# A nanobody against a bacterial XXXCH domain-containing protein

The nanobody covers a largely helical surface of its target, a bacterial XXXCH domain-containing protein. The patch takes in one helix, the loop that follows it, part of the next helix and the protein's N-terminus.

Target sequence: MDFQTLKGNMDEVFERILDKTNHGEQPELKDAQEFVRLCRLLHMQASEEWAAEAEDFAHLAEKFLQVLKEDDLQESIVIVESLDAAKDYCHRMFSL

Starting nanobody: EVQLVESGGGLVQPGGSLRLSCAASGRTFGILAMGWFRQAPGKGRELVASIELEDGSTYYPDSVEGRFTISRDNAKRMVYLQMNSLRAEDTAVYYCAALAVNEDFKSSMYWGQGTQVTVSS

The predicted pose of the binder on its target:
Amino acid sequence: MDFQTLKGNMDEVFERILDKTNHGEQPELKDAQEFVRLCRLLHMQASEEWAAEAEDFAHLAEKFLQVLKEDDLQESIVIVESLDAAKDYCHRMFSL
Amino acid sequence: EVQLVESGGGLVQPGGSLRLSCAASGRTFGILAMGWFRQAPGKGRELVASIELEDGSTYYPDSVEGRFTISRDNAKRMVYLQMNSLRAEDTAVYYCAALAVNEDFKSSMYWGQGTQVTVSS
Repeated sequence: MDFQTLKGNMDEVFERILDKTNHGEQPELKDAQEFVRLCRLLHMQASEEWAAEAEDFAHLAEKFLQVLKEDDLQESIVIVESLDAAKDYCHRMFSL
Repeated sequence: EVQLVESGGGLVQPGGSLRLSCAASGRTFGILAMGWFRQAPGKGRELVASIELEDGSTYYPDSVEGRFTISRDNAKRMVYLQMNSLRAEDTAVYYCAALAVNEDFKSSMYWGQGTQVTVSS
């Protein structure tokens, strides 16, 4: 999957997740699983200059999935907010 | 933990072919994807082929699309890189890599030692 398609798919899935948490609702498990899969692929494709940031992002997404499976909605919301902030940072710093 | 051993590197003339092999051993449960990276002198390391182990989905950047083919042996946890129509620009150290989920549910990249591929007249 080329980088622009991967990024687009990640944005689409994350928008669904963020919409749920913005309304205080639990995200769908299938969306969280797909998001984690896409973040892992992004990490594998990352150039050396941002590979460490991509790894950290994937780890945060993995934590989100873990917390979601534990039915901890409040922590899920906090982690989704952290993912949103990290996404904005990567766009500003690496033109991603 | 995850251990990767590459083989098949060497010297080849432009237009030639070479096949690299990578064997995964140690903790191989949890490997999600494998791939090949290369690093030319003075350049950063770049992905040239990857394969997701669950469904066999592959990826290639434009620079090698149509010339390189990644394949796997599901039973042996082996991946191969067939490199055809080699060019001087393909000269690099080639690394096998694996993306694997650890006991703490975090994924990490694991790397082999590298094998030199030199394309020269």

Residues are numbered sequentially along each chain, without an antibody numbering scheme. In the starting complex, the nanobody's CDR3 lies against target Arg40, His43, Met44, His59 and Glu62, while CDR1 meets Arg40 and Met44. CDR2 forms a salt bridge with target Arg37 and reaches the N-terminus, and the framework touches target Gln45 and Glu48.

All structures and outcomes here come from computation, and none from experiment. Every swap is in the nanobody, and each mutant is compared with the parent, the best design up to that point.

## CDR3 over the central helix

With L99Y and M109Q together, predicted affinity sinks far below the parent's. In the parent, CDR3 Leu99 rests on target Arg40, and Met109 lies against target His43 and Met44. The mutant cannot be placed reliably on the target, so its contacts are unknown. Changing both hydrophobic side chains may remove important support, but this mutant does not separate the two swaps.

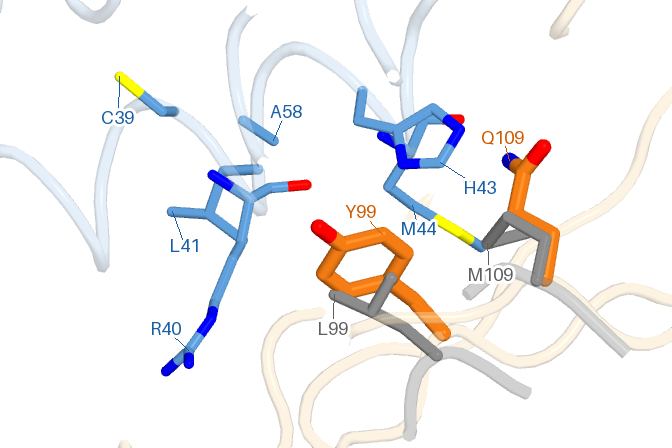
L99Y and M109Q near target Arg40, His43 and Met44, with old side chains gray, new ones orange and target residues blue, as in all close-ups. In every panel, a dashed line is a polar contact in that particular model; the text counts only contacts that most of the models share.

## CDR2 and CDR1 beside Arg37 and Met44

With D55N, predicted binding improves. CDR2 Asp55 has no persistent contact with the target, and Asn55 only grazes target Arg37. Nearby, the backbone of nanobody Thr58 gains a hydrogen bond to the backbone of target Met1. Removing an acid near an arginine is not an obvious advantage, so the benefit may come indirectly from how the loop settles. D55N is carried forward.

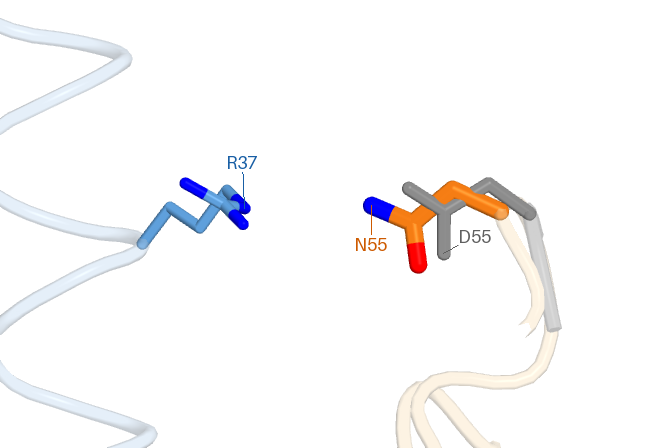
D55N beside target Arg37.

The G35D mutant has a far lower predicted affinity than the parent. Gly35, in CDR1, makes only glancing contact with target Met44, and the aspartate version yields no dependable bound structure. A likely reason is that the swap puts both bulk and charge next to a hydrophobic side chain, where a carboxylate would be poorly solvated.

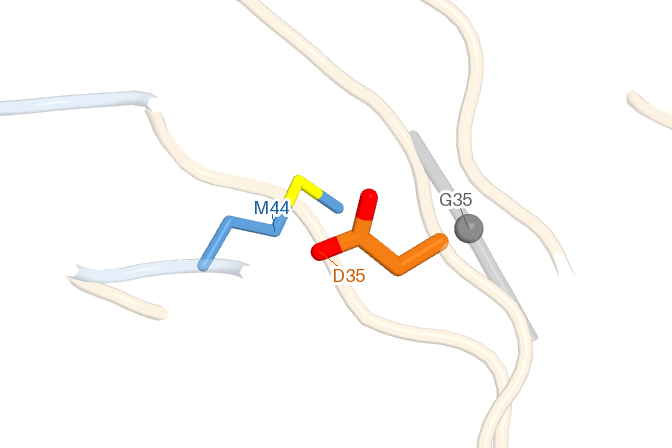
G35D, laid onto the parent's pose, beside target Met44.

## CDR3 between His43 and Glu62

If S107Q is introduced, binding is expected to be severely impaired. CDR3 Ser107 sits against target Arg40, hydrogen bonds to target His59 and Glu62 through its backbone, and also bonds to Glu62 through its side chain. With glutamine, the model finds no convincing arrangement of the complex. The longer side chain may not fit where the loop approaches the target so closely.

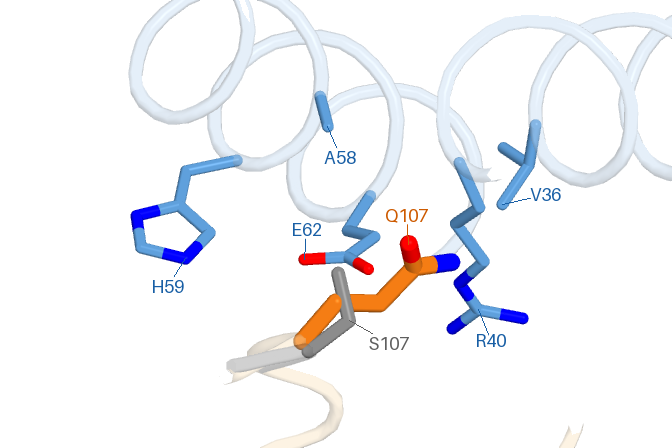
S107Q, laid onto the parent's pose, among target Arg40, His59 and Glu62.

With M109Q alone, affinity probably falls far below the parent's. Met109 lies against target Met44, whereas Gln109 gives up that contact and hydrogen bonds to target His43. The new bond apparently does not make up for the lost nonpolar packing. This swap can do heavy damage without L99Y.

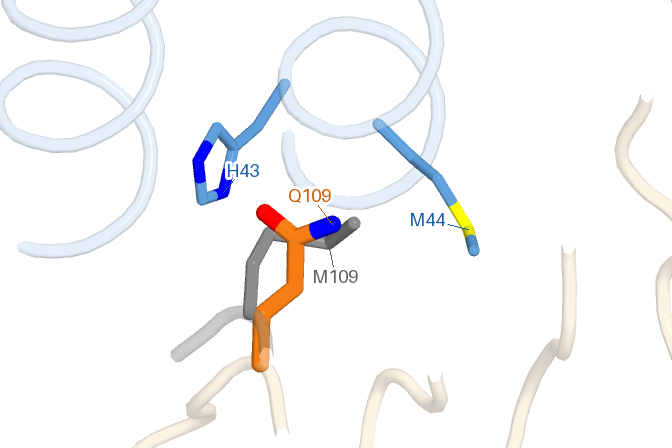
M109Q beside target His43 and Met44.

With S107T, modelled binding suffers badly. Thr107 keeps the contact with target Arg40, the backbone bond to His59 and the side-chain bond to Glu62, but loses its backbone bond to Glu62. Threonine adds only a methyl group, yet branching so near the main chain may push the loop out of position.

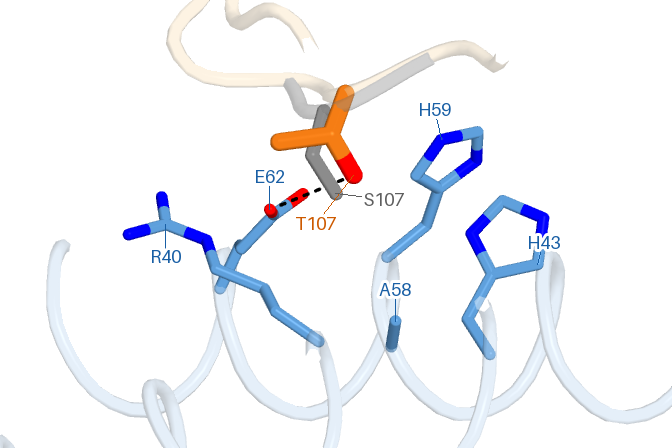
S107T among target Arg40, His59 and Glu62.

The mutant combining K106I and M109K has a higher predicted affinity than the parent. Ile106 rests on target His59, as Lys106 does. Lys109 keeps methionine's contact with target Met44, adds packing against His43, and hydrogen bonds to the backbone of target His43, Met44 and Ala46. Lysine plausibly suits this site because its hydrocarbon stem provides packing while its amine reaches the exposed carbonyls at the end of the helix.

Elsewhere in the nanobody, Phe37 gains contact with target Met44, Leu99 reaches target His43, and Arg45 forms a backbone-to-backbone bond with target Glu48, while Ser50 eases away from Met44. The new contacts point to M109K, though neither swap is tested alone. Both are carried forward.

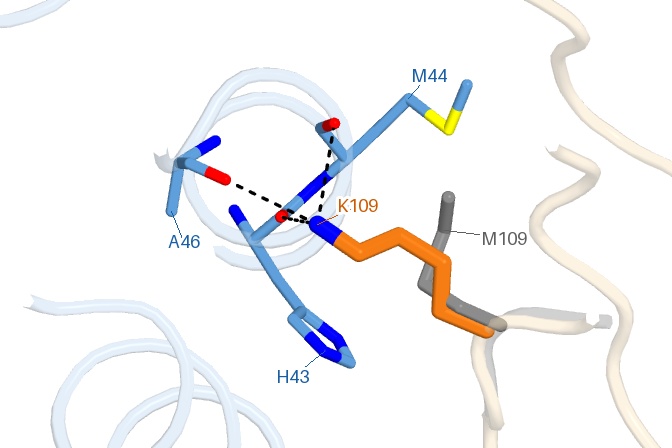
M109K beside target His43, Met44 and Ala46.

## CDR2 at the N-terminus and CDR3 around Arg40

If Y59A and F105Y are introduced, binding is predicted to improve. CDR2 Tyr59 lies against target Met1, Asp2 and Gln45, which Ala59 only brushes. In CDR3, Tyr105 retains the backbone hydrogen bond that Phe105 makes to target Arg40. Nanobody Phe37 gains contact with target Gln45, and Val101 with Arg40. Removing the ring at 59 may let the nanobody seat more closely, but the credit cannot be divided between the swaps. Both join the parent.

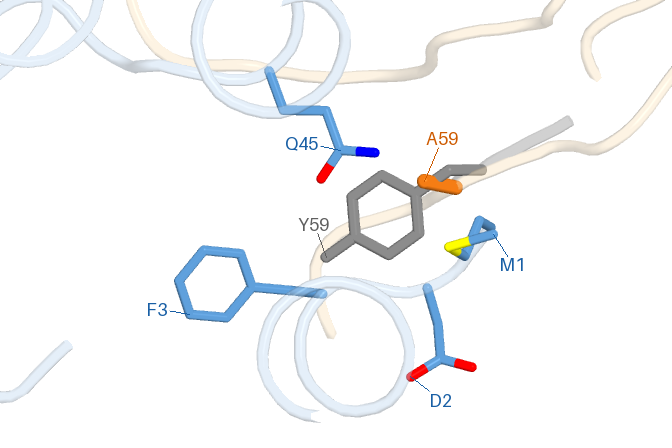
Y59A beside target Met1, Asp2 and Gln45.

With N55D and S107D, affinity probably stays level with the parent's. Restoring Asp55 removes the faint contact with target Arg37. Asp107 keeps serine's contact with target Arg40 and its backbone bonds to His59 and Glu62. It loses the side-chain bond to Glu62 and lies against that like-charged residue, but adds hydrogen bonds to target His43 and His59. Nanobody Glu52 also gains a bond to the backbone of target Met1. Gains and losses may cancel, within or between the swaps, and neither is kept.

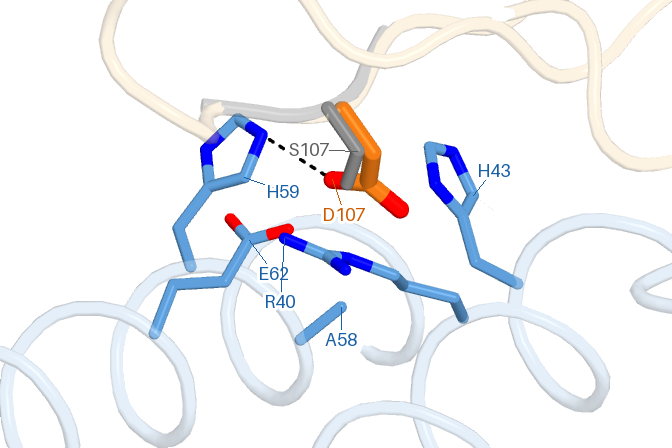
S107D among target Arg40, His43, His59 and Glu62.

## The cleft around Met44

With S50M and L99S, predicted binding suffers. CDR2 Ser50 skims target Met44 and Gln45, and Met50 presses against both. Ser99 retains contact with Met44 but loses leucine's reach to target Arg40 and His43. Nanobody Ala33 also parts from Met44, Phe37 parts from Gln45, and Arg45 loses its backbone-to-backbone bond with target Glu48. Either added bulk at 50 or missing bulk at 99 could be responsible.

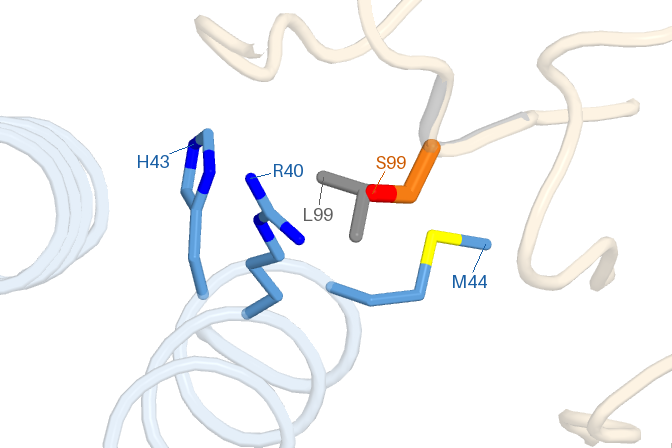
L99S beside target Arg40, His43 and Met44.

The S50L mutant has a lower predicted affinity than the parent. Leu50 makes fuller contact with target Met44 and Gln45 than serine does, and nanobody Glu52 gains a bond to the backbone of target Met1. However, Ala33 again loses Met44, and Thr58 loses its backbone bond to Met1. A large side chain at 50 seems to win its contacts at its neighbors' expense.

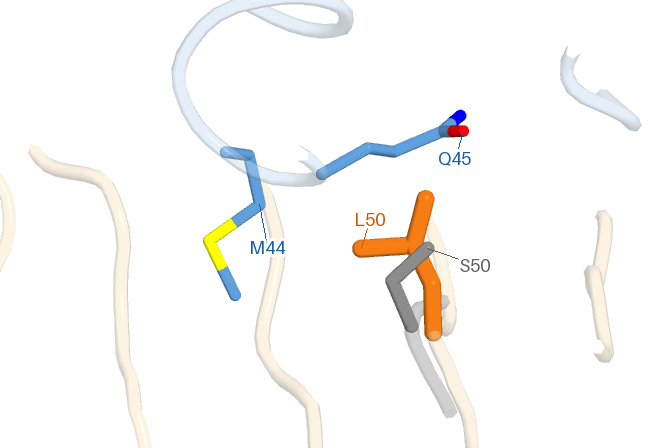
S50L beside target Met44 and Gln45.

## The His59 helix, the N-terminus and the helix end

If A59M and S107Y are introduced, a severe loss of binding is expected. Met59 restores fuller contact with target Met1, Asp2 and Gln45. Tyr107 still meets target Arg40 and keeps the backbone bond to His59, but no longer bonds to Glu62. Other CDR3 contacts also go: Val101 and Tyr105 lose Arg40, and Lys109 no longer lies against target His43. This pattern suggests that the ring displaces the loop, although A59M may contribute.

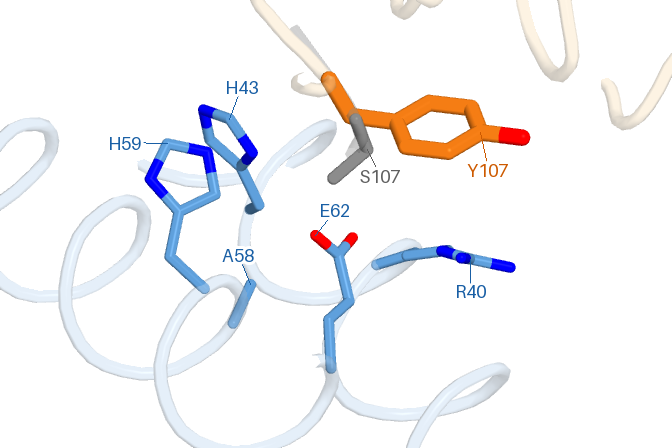
S107Y among target Arg40, His59 and Glu62.

With S107R, affinity probably drops far below the parent's. Arginine might seem a natural partner for target Glu62, but no trustworthy complex emerges, and no replacement for serine's bonds to His59 and Glu62 can be identified. As with glutamine, the side chain is probably too long for the site.

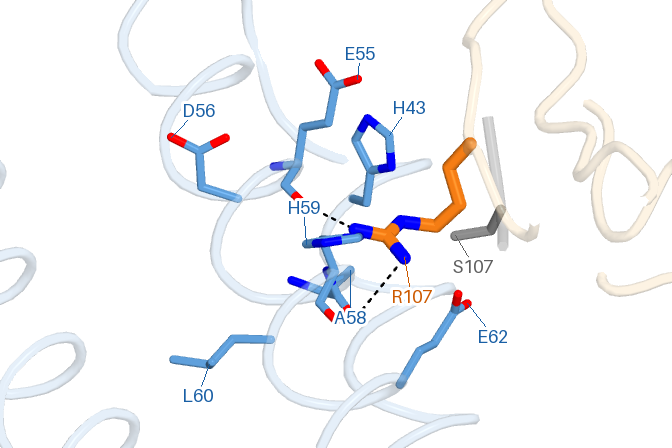
S107R near target His43, His59 and Glu62.

With A59Y and K109M, both returns to starting residues, modelled binding suffers heavily. Tyr59 regains contact with target Asp2 and Gln45. Met109 still touches target Met44 but loses lysine's packing against His43 and all its bonds to the target backbone. Nanobody Ser50 moves back against Met44, while Ala33 loses Met44, Phe37 loses Gln45, and Arg45 loses its backbone-to-backbone bond with target Glu48. Because Ile106 and Tyr105 remain, the result supports a role for Ala59, Lys109 or both in the earlier gains.

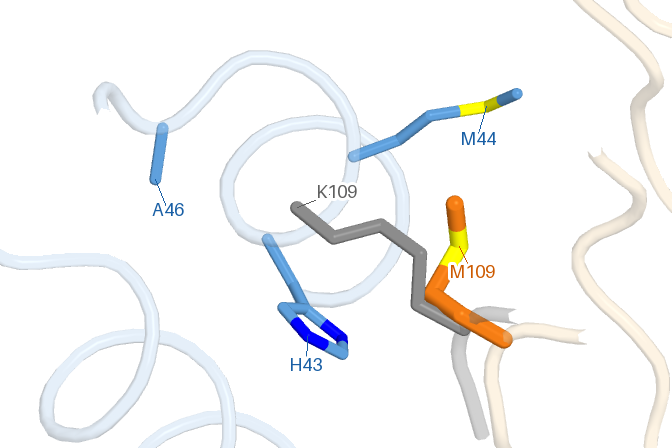
K109M beside target His43, Met44 and Ala46.

## Backbone contacts and side chains around Arg40 and His43

The mutant with T58I and Y105N has a predicted affinity similar to the parent's. CDR2 Ile58 preserves threonine's backbone bond with target Met1. Asn105 preserves the backbone bond to target Arg40 and adds a side-chain bond to it, while nanobody Val101 loses contact with that arginine. Both positions appear to work mainly through the main chain, which would explain their tolerance. Neither swap is kept.

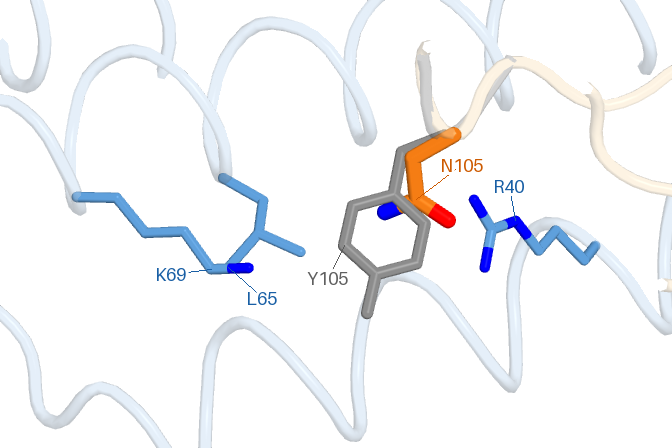
Y105N beside target Arg40.

If A97V and L99Y are introduced, binding is predicted to be impaired. In CDR3, Val97 turns alanine's light touch on target Met44 into firm contact. Tyr99 keeps leucine's contacts with target Arg40, His43 and Met44 and adds a hydrogen bond to His43. Yet nanobody Ala33 and Phe37 both lose Met44, and Lys109 loses its bond to that residue's backbone. The larger pair probably crowds the cleft, though the share of each swap is unknown.

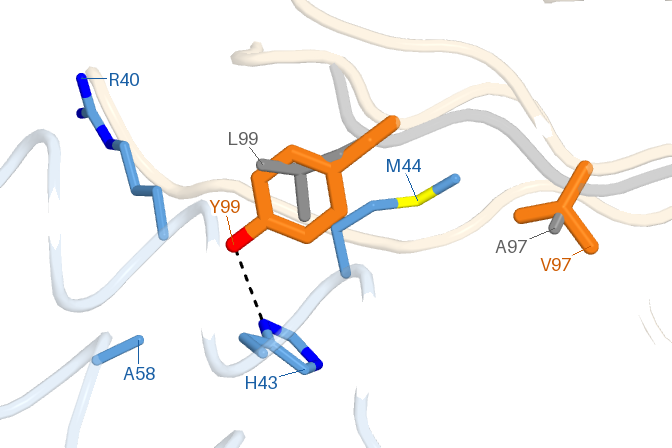
A97V and L99Y around target Arg40, His43 and Met44.

With S107N, affinity probably stays level with the parent's. Asn107 retains serine's contact with target Arg40, its backbone bonds to His59 and Glu62, and a side-chain bond to Glu62. It adds packing against Glu62 and a bond to target His43, and nanobody Glu52 gains a bond to the backbone of target Met1. Asparagine seems compact enough to fit, but the extra contacts bring no clear benefit, so Ser107 stays.

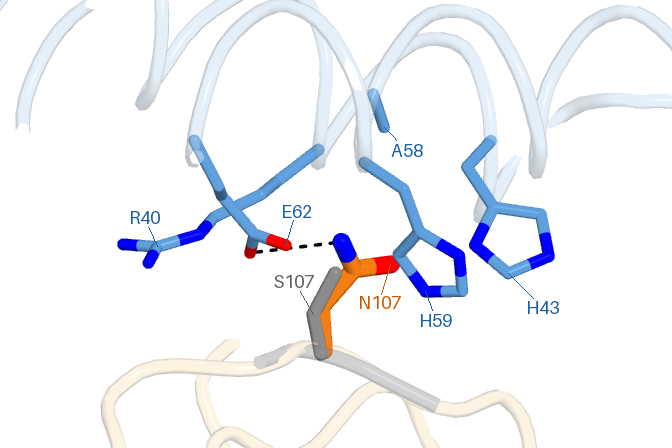
S107N among target Arg40, His43, His59 and Glu62.

## The complete interface

The best design carries D55N, Y59A, F105Y, K106I and M109K. Its predicted binding is far better than that of the starting nanobody, and its interface is modelled with confidence.

Final nanobody: EVQLVESGGGLVQPGGSLRLSCAASGRTFGILAMGWFRQAPGKGRELVASIELENGSTAYPDSVEGRFTISRDNAKRMVYLQMNSLRAEDTAVYYCAALAVNEDYISSKYWGQGTQVTVSS

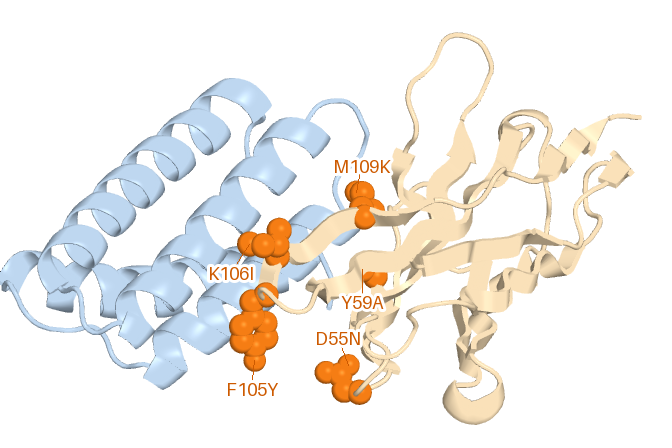
The whole final complex, with the target pale blue, the nanobody pale orange and the side chains that differ from the start as orange spheres.

The predictions favor a close, uncrowded fit around target Met44, supplied by nanobody Ala33, Phe37, Leu99 and Lys109. They favor lysine at 109, which combines packing with bonds to the target backbone, while glutamine there fares badly. Small residues at 35, 50 and 97 and leucine at 99 are the safer choices, although swaps at 97 and 99 are seen only in pairs.

At nanobody position 107, the predictions favor a short polar side chain, unbranched next to the main chain, that preserves the backbone bonds to target His59 and Glu62. Serine and asparagine qualify, and aspartate appears tolerable. Threonine, glutamine, arginine and probably tyrosine are best avoided.

Around this core, the favored design has neutral Asn55, small Ala59, Ile106 against target His59, and the salt bridge from Glu52 to target Arg37. Nanobody positions 58 and 105 seem open to varied side chains as long as their backbone bonds to target Met1 and Arg40 survive. Across this surface, the predictions disfavor added bulk that gains local contact while displacing neighboring residues.